Student: The target is an HTH merR-type domain-containing protein from Lactobacillaceae: MMNLLYQPNVTGGQAKLDKNQLMRIGAFAKAANVTIRTVRYYLECGLLPPEKRNENNQRIFNDEDLHWITNLHYLREAGMSIVELQHYTTLVREGDSSLPQRIELMREQRKRVIASIADKQEQLKVIDHKLERYLAGDSAVM

The starting nanobody, numbered sequentially along its chain, is: QVQLVESGGGLVQAEGSLRLSCLVSGDVPFIGIMGWYRQAPGKQREFVARIIGDDDTDYADSVRGRFTISKDNSKKTLYLQMGSLQPEDTAVYYCRLLFLLDYWGQGTQVTVSS

Computed backbone of the complex, before any changes:
Amino acid sequence: MMNLLYQPNVTGGQAKLDKNQLMRIGAFAKAANVTIRTVRYYLECGLLPPEKRNENNQRIFNDEDLHWITNLHYLREAGMSIVELQHYTTLVREGDSSLPQRIELMREQRKRVIASIADKQEQLKVIDHKLERYLAGDSAVM
Amino acid sequence: QVQLVESGGGLVQAEGSLRLSCLVSGDVPFIGIMGWYRQAPGKQREFVARIIGDDDTDYADSVRGRFTISKDNSKKTLYLQMGSLQPEDTAVYYCRLLFLLDYWGQGTQVTVSS
Repeated sequence: MMNLLYQPNVTGGQAKLDKNQLMRIGAFAKAANVTIRTVRYYLECGLLPPEKRNENNQRIFNDEDLHWITNLHYLREAGMSIVELQHYTTLVREGDSSLPQRIELMREQRKRVIASIADKQEQLKVIDHKLERYLAGDSAVM
Repeated sequence: QVQLVESGGGLVQAEGSLRLSCLVSGDVPFIGIMGWYRQAPGKQREFVARIIGDDDTDYADSVRGRFTISKDNSKKTLYLQMGSLQPEDTAVYYCRLLFLLDYWGQGTQVTVSS
């Protein structure tokens, strides 16, 4: 049985330019489940690796870029600001030496998400109470 | 637990056909890049086919026109229909799902006899 740690060869650098493993911006955005506008915005903010281009001067993206943007966007949707993502991106590029700082960054983000969940749970309680009153026939409740 | 489980491999005569399946189970969305890779003994793993979304497919030149990738979203299953098989198609075939995380199956052996 093959070990799950077995990885495919990285495409890039000197290995080859296999067009079947590269994506133009439309396919890349679709694969990342974001809009093309979001991809362009992240490029402009320095949140994606330096852009690569094919022989027709079209922007191209690889699997590593996809993995990166999906994780980055998830952090954005969870509440990280663009400035915080820029800082995070810089830390990741520094490699293992920045791991303690990245851990602290994620701990702070975790606290924010937990607080947001608590707020949503309270909002749900209000809605549930209104439903209970209405289902019991109390049409005068606000 | 997320798992990708391939099936449908086996021994087949040259010019034969096989259909590989990859069932994606666990708490993972069935989105992103899904694809098939293969590795013959002593060689590097190579790209075979990919599908992005429901209809954006692409293939390695060596299999284009002979292999067809497809999926069934309701069954969370990825397929590879392999036709006109040749001995050089002999390899372990892996399915892959790439989105937030990079998931790989354990592989299924395809052996094409001459």

Tutor: Everything said here about structures and binding comes from computed predictions rather than measurements.

Student: The first step combines Tyr59Ala in the binder's CDR2 with Leu101Glu in CDR3. Tyr59's backbone hydrogen-bonds to target Asn20, and Leu101 grazes target His67. What happens?

Tutor: The pair comes out ahead in the prediction and becomes the baseline. Ala59 only brushes Asn20, while Glu101 lies against target Met2. That contact may help, but neither mutation can be credited alone.

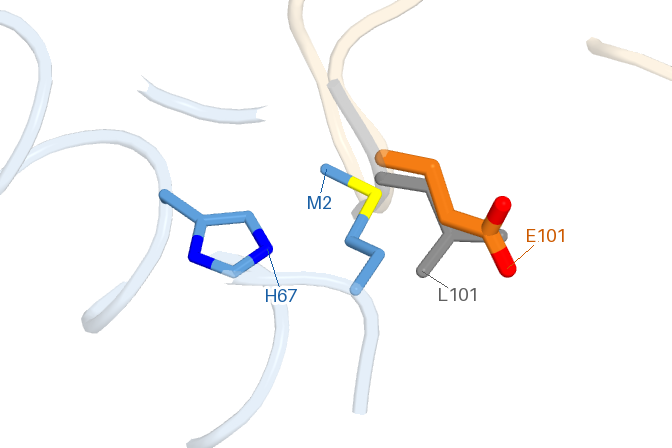
Leu101Glu near target Met2 and His67, with the old side chain gray, the new one orange and target residues blue. Only one of the repeated predictions is pictured each time, with dashes for its possible hydrogen bonds; the discussion ignores those that don't recur across predictions.

Student: Next come Gly32Glu in CDR1, Ala59Gly and Leu98Val in CDR3. Gly32 and Ala59 skim target Ala31 and Asn20 respectively, while Leu98 rests on target Asp63, Leu66 and His67.

Tutor: This variant falls far behind, with no reliable binding pose predicted. Valine may be too short to reach that helical patch, or glutamate may crowd a spot where glycine fits.

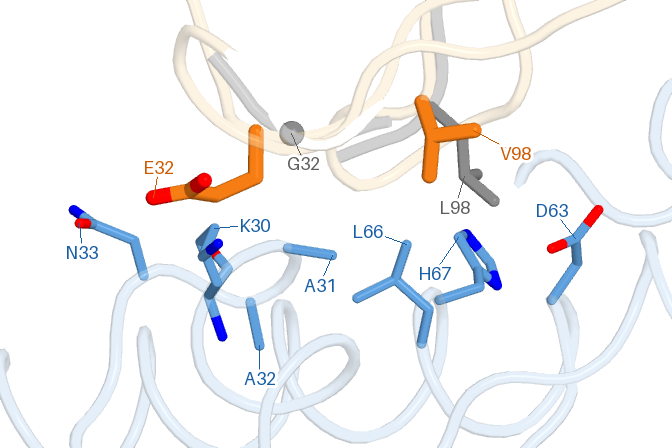
Leu98Val and Gly32Glu overlaid on the baseline pose, near target Ala31, Asp63, Leu66 and His67.

Student: What about Asp56Asn in CDR2, Ala59Thr and Asp102Ser in CDR3? Asp56 forms a salt bridge with target Lys30, Ala59 brushes target Asn20, and Asp102 has no lasting partner.

Tutor: The prediction puts them far behind and cannot place the binder with confidence. Asparagine gives up the charge that pairs with Lys30, a possible cost, though the other mutations could also be responsible.

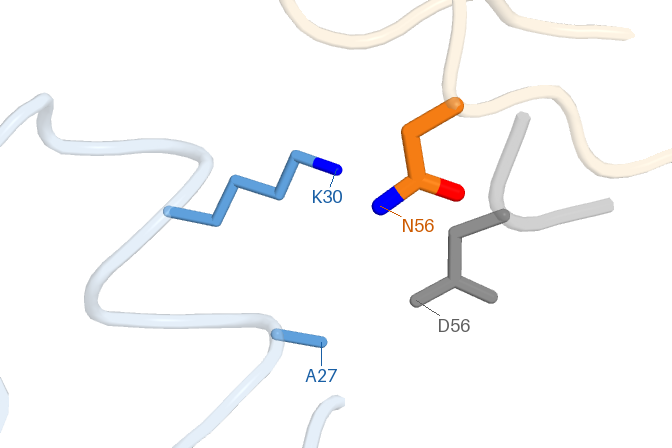
Asp56Asn beside target Ala27 and Lys30.

Student: Now take Arg50Gln in CDR2 with Leu100Val in CDR3. Arg50 hydrogen-bonds to the backbone of target Asn20 and Leu22. Leu100 sits against target Thr70, Asn71 and Tyr74, its backbone bonding to His67 and Asn71.

Tutor: Together they land far behind, without a trustworthy pose. Shortening side chains at separate anchoring points may be too much for this baseline, but the step doesn't condemn either mutation individually.

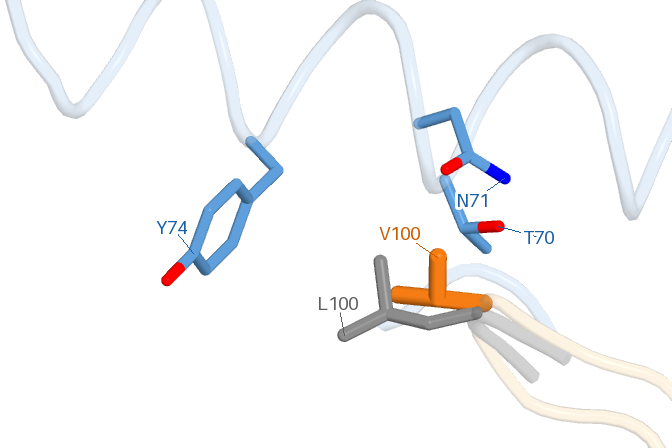
Leu100Val overlaid on the baseline pose, by target Thr70, Asn71 and Tyr74.

Student: And Asp58Gln alone? That CDR2 aspartate makes only glancing contact with target Asn20.

Tutor: It comes out about level, so Asp58 stays. Gln58 hydrogen-bonds to Asn20's backbone, and binder Arg50 gains a backbone bond and packing with target Gln21, but binder Leu98 loses target His67. The gains and the loss may offset each other.

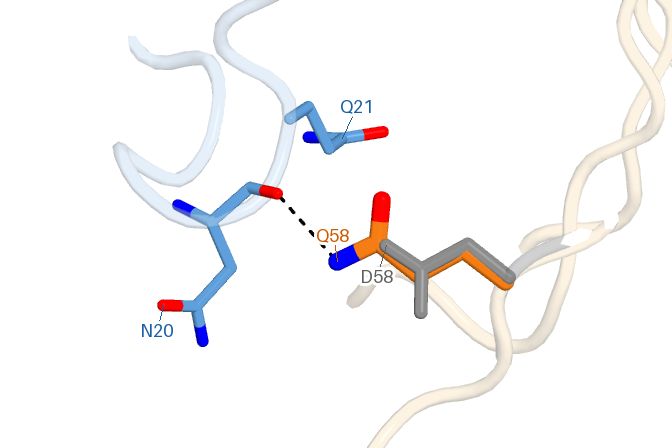
Asp58Gln next to target Asn20 and Gln21.

Student: The next step joins Asp56Thr, Asp58Glu and Leu100Met. Asp56 pairs with target Lys30, Asp58 grazes target Asn20, and Leu100 lies along the target helix bearing Thr70, Asn71 and Tyr74.

Tutor: That set trails far behind, and no dependable pose emerges. Threonine cannot keep the salt bridge, and flexible methionine may settle less well on the helix, but these effects can't be separated.

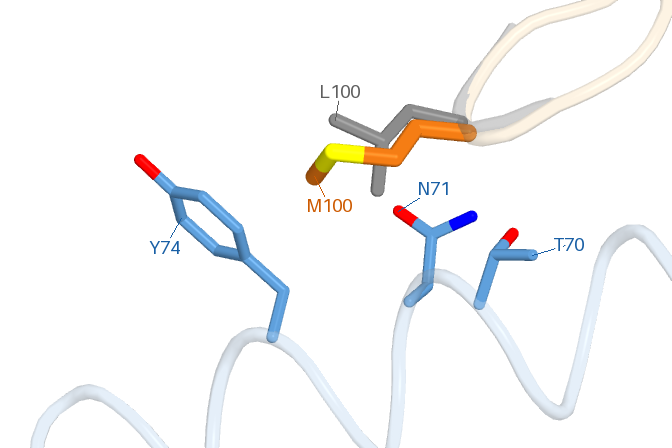
Leu100Met overlaid on the baseline pose, facing target Thr70, Asn71 and Tyr74.

Student: How about Asp56Ile, Leu100Val and Asp102Tyr? Again Asp56 holds target Lys30, Leu100 bonds to target His67 and Asn71 through its backbone, and Asp102 touches nothing consistently.

Tutor: These come out ahead in the prediction, and all three enter the baseline. Ile56 nestles against target Ala27 and Lys30, while binder Asp55 takes over the salt bridge. Binder Ile52 trades Lys30 for Ala27. Val100 keeps those backbone bonds, adds one to target Thr70 as binder Phe99 loses its own, and packs against Thr70 and Tyr74. Tyr102 leans on His67. The likely benefit is more nonpolar contact with the charge pairing preserved, though no single mutation earns the credit.

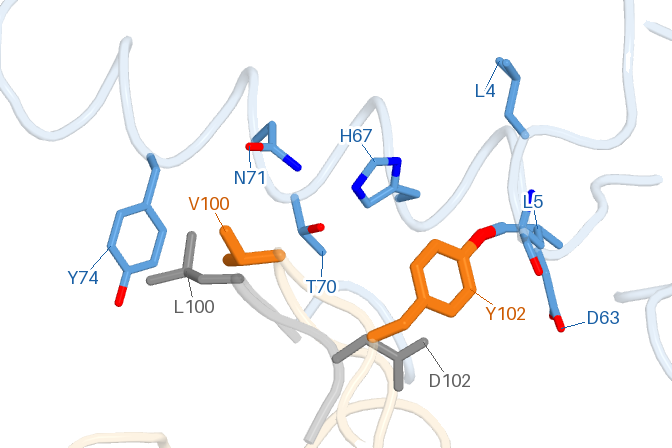
Leu100Val and Asp102Tyr, with target residues including His67, Thr70, Asn71 and Tyr74.

Student: What does Arg50Pro do? The arginine still reaches the backbone of target Asn20 and Leu22.

Tutor: It drops far behind, leaving the pose uncertain. Proline cannot donate those hydrogen bonds, and its ring may also distort the binder's strand.

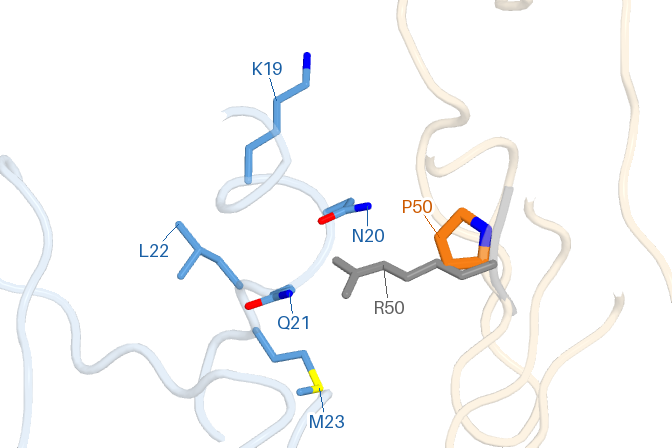
Arg50Pro overlaid on the baseline pose, opposite target Asn20, Gln21 and Leu22.

Student: Then there is Leu98Phe, where leucine fits against target Asp63, Leu66 and His67.

Tutor: Phenylalanine finishes far behind, with no convincing placement. It is hydrophobic too, so the trouble is probably the size or shape of its rigid ring against the helix.

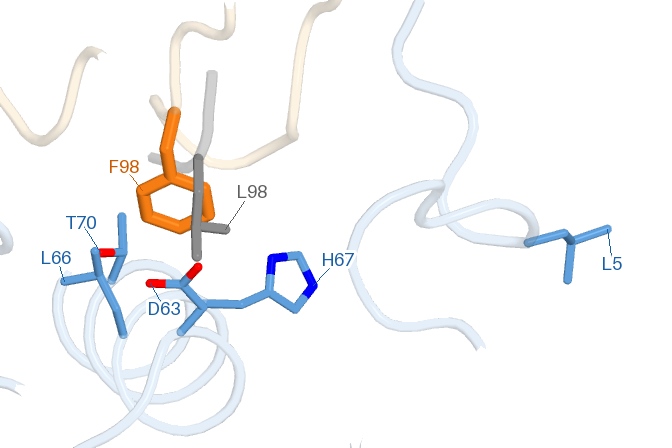
Leu98Phe among target Asp63, Leu66, His67 and Thr70.

Student: Suppose we pair Ile56Glu with Tyr102Phe. Ile56 covers target Ala27 and Lys30, and Tyr102 rests on target His67.

Tutor: The result is far behind the baseline, and the modelled pose shifts. Glu56 finds no stable contact, despite its negative charge, while Phe102 touches His67 and target Asp63. Losing isoleucine's packing is a plausible cause, but the missing tyrosine hydroxyl could matter too.

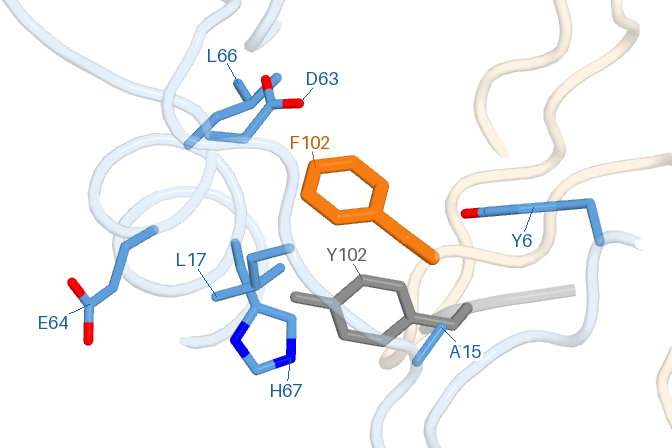
Tyr102Phe with target residues including Asp63, Glu64, Leu66 and His67.

Student: Next are Ile52Val in CDR2 and Phe99His in CDR3. Ile52 contacts target Met23, Ala27 and Ala31, while Phe99 spans target Ala32, Asn33, Thr70 and Tyr74.

Tutor: They come out far behind in the prediction, which offers no firm pose. Valine is shorter and histidine more polar, so either could weaken the nonpolar packing.

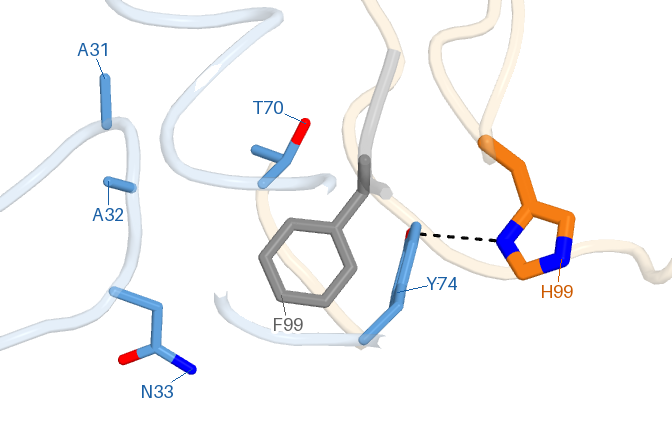
Phe99His near target Ala32, Asn33, Thr70 and Tyr74.

Student: What of Ile33Leu in CDR1? That isoleucine touches target Met23, Ala31 and Leu66.

Tutor: Leucine moves ahead and is carried into the baseline. It keeps only Leu66 of those partners, while binder Ile52 regains target Lys30. Moving the branch away from the backbone may let neighboring residues settle better, but the contacts don't clearly explain the gain.

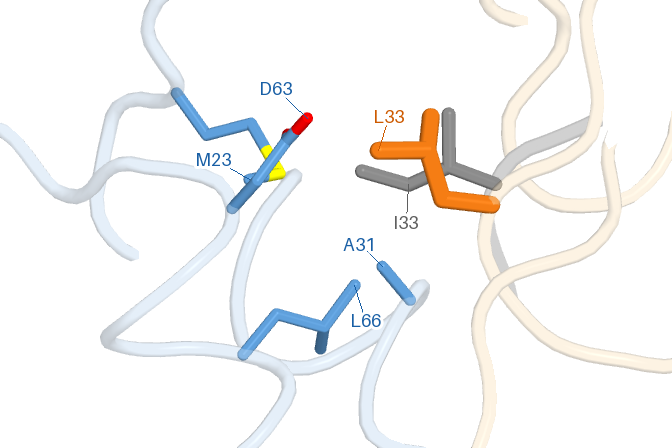
Ile33Leu beside target Met23, Ala31, Asp63 and Leu66.

Student: Now consider Gly32Asn with Arg50Met. Gly32 skims target Ala31, and Arg50 lies against target Gln21 while bonding to the backbone of Asn20 and Leu22.

Tutor: This pair ends up far behind, with the binder's position unresolved. Methionine has length but no hydrogen-bond donor in its side chain. Asparagine might also crowd or reshape CDR1.

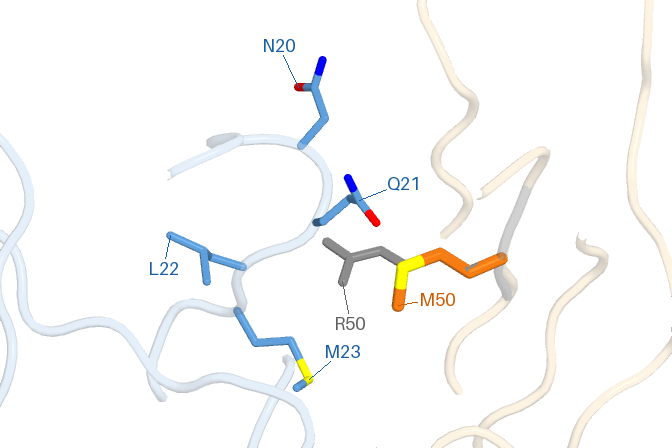
Arg50Met overlaid on the baseline pose, near target Asn20, Gln21, Leu22 and Met23.

Student: And Arg50Gln by itself, replacing those same arginine contacts with target Asn20, Gln21 and Leu22?

Tutor: The prediction is roughly unchanged, and the baseline keeps arginine. Gln50 packs against Gln21 and hydrogen-bonds to its backbone. Binder Leu33 picks up target Met23, and in the framework, Gln44 bonds to target Gln14's backbone while Phe47 meets target Asp18. So a neutral donor seems sufficient here. Glutamine's earlier poor showing, alongside Leu100Val, apparently depends on the surrounding sequence, since this variant has Val100 too.

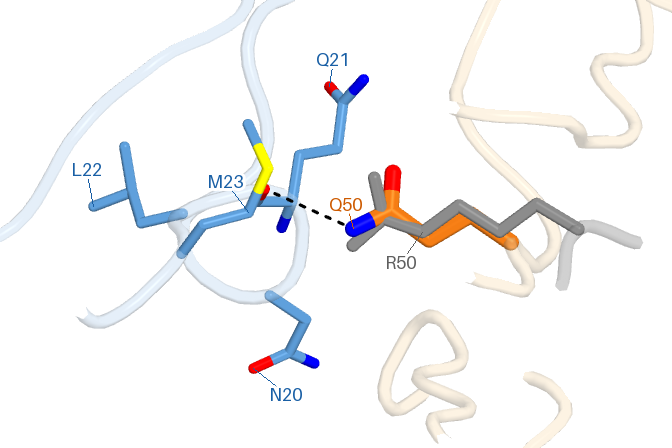
Arg50Gln facing target Asn20, Gln21, Leu22 and Met23.

Student: Another step combines Ile31Met in CDR1, Arg50Val and Glu101Leu. Ile31 touches target Asn33, Arg50 holds the backbone of target Asn20 and Leu22, and Glu101 now just brushes target His67.

Tutor: These fall far behind, with no credible pose. Valine, like proline and methionine, cannot donate a side-chain hydrogen bond from position 50. That fits the pattern, although the accompanying mutations may contribute.

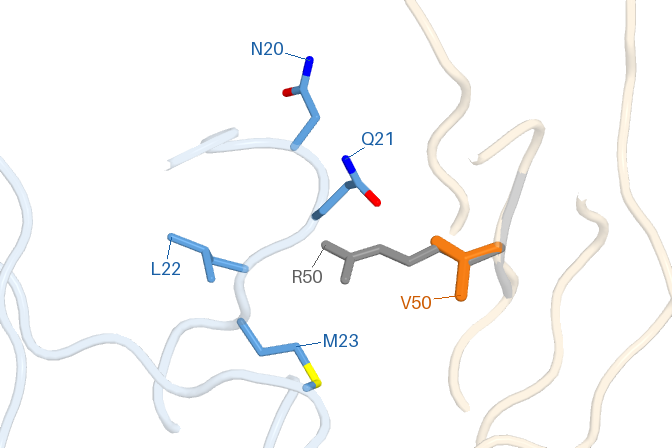
Arg50Val overlaid on the baseline pose, across from target Asn20, Gln21, Leu22 and Met23.

Student: What happens with Met34Leu? This CDR1 methionine has no persistent contact with the target.

Tutor: It is essentially a tie, and Met34 remains. Leucine doesn't engage the target either, so the swap probably leaves the interface much as it is.

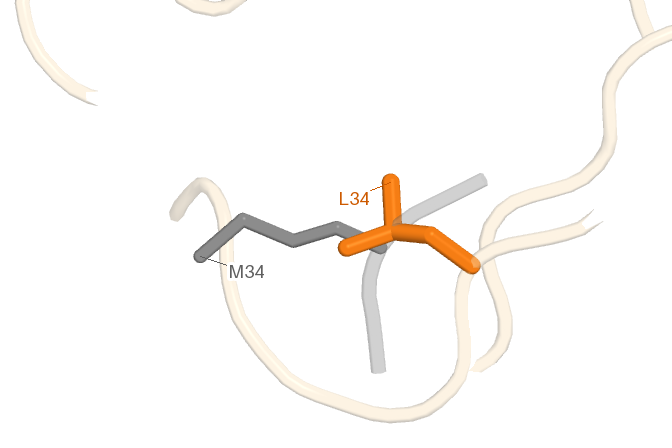
Met34Leu, with no target residue close enough to be drawn.

Student: And Phe99Leu, where the ring lies against target Ala32, Asn33 and Thr70?

Tutor: Leucine comes out far behind in the prediction, and no pose can be trusted. Hydrophobicity alone seems insufficient. Considering the histidine variant as well, this spot probably suits a broad, nonpolar ring.

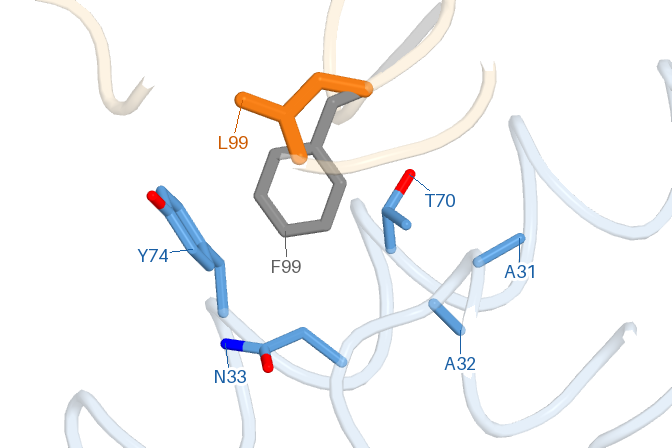
Phe99Leu overlaid on the baseline pose, near target Ala32, Asn33, Thr70 and Tyr74.

Student: Which design is best overall?

Tutor: The one carrying Ile33Leu, Asp56Ile, Tyr59Ala, Leu100Val, Leu101Glu and Asp102Tyr. It comes out far ahead of the start in the prediction, with a confidently modelled interface.

Its sequence is: QVQLVESGGGLVQAEGSLRLSCLVSGDVPFIGLMGWYRQAPGKQREFVARIIGDDITDAADSVRGRFTISKDNSKKTLYLQMGSLQPEDTAVYYCRLLFVEYYWGQGTQVTVSS

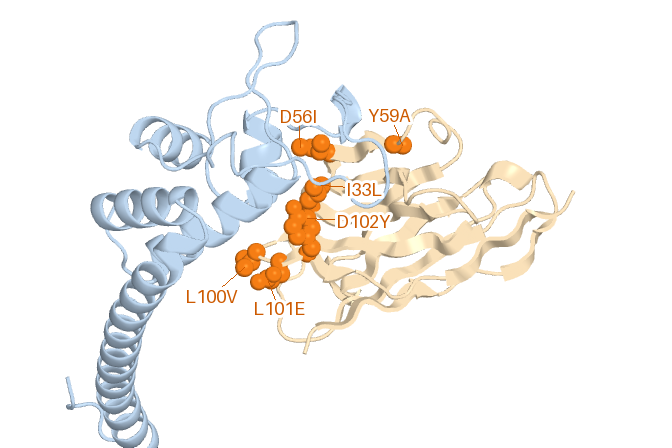
The final complex, with the target pale blue, the binder pale orange and side chains that differ from the start as orange spheres.

Student: So what does this target want from a binder?

Tutor: The predictions favor closely fitted nonpolar side chains, supported by polar anchors. Along the target helix from Asp63 to Tyr74, that means leucine at binder positions 33 and 98, phenylalanine at 99, valine at 100 with its backbone hydrogen bonds, and tyrosine at 102, while binder Arg96 pairs with Asp63. Around target Ala27 and Lys30, they favor isoleucines at 52 and 56, with binder Asp55 supplying the salt bridge. Position 50 appears to need a long hydrogen-bond donor, arginine or in the right setting glutamine, for the target backbone from Asn20 to Leu22.

The clearest things to avoid are proline at 50, phenylalanine at 98 and leucine at 99, each far behind on its own. Nonpolar replacements at 50, enlarging Gly32 and glutamate at 56 also look unfavorable in the predictions, though that evidence comes from combined mutations.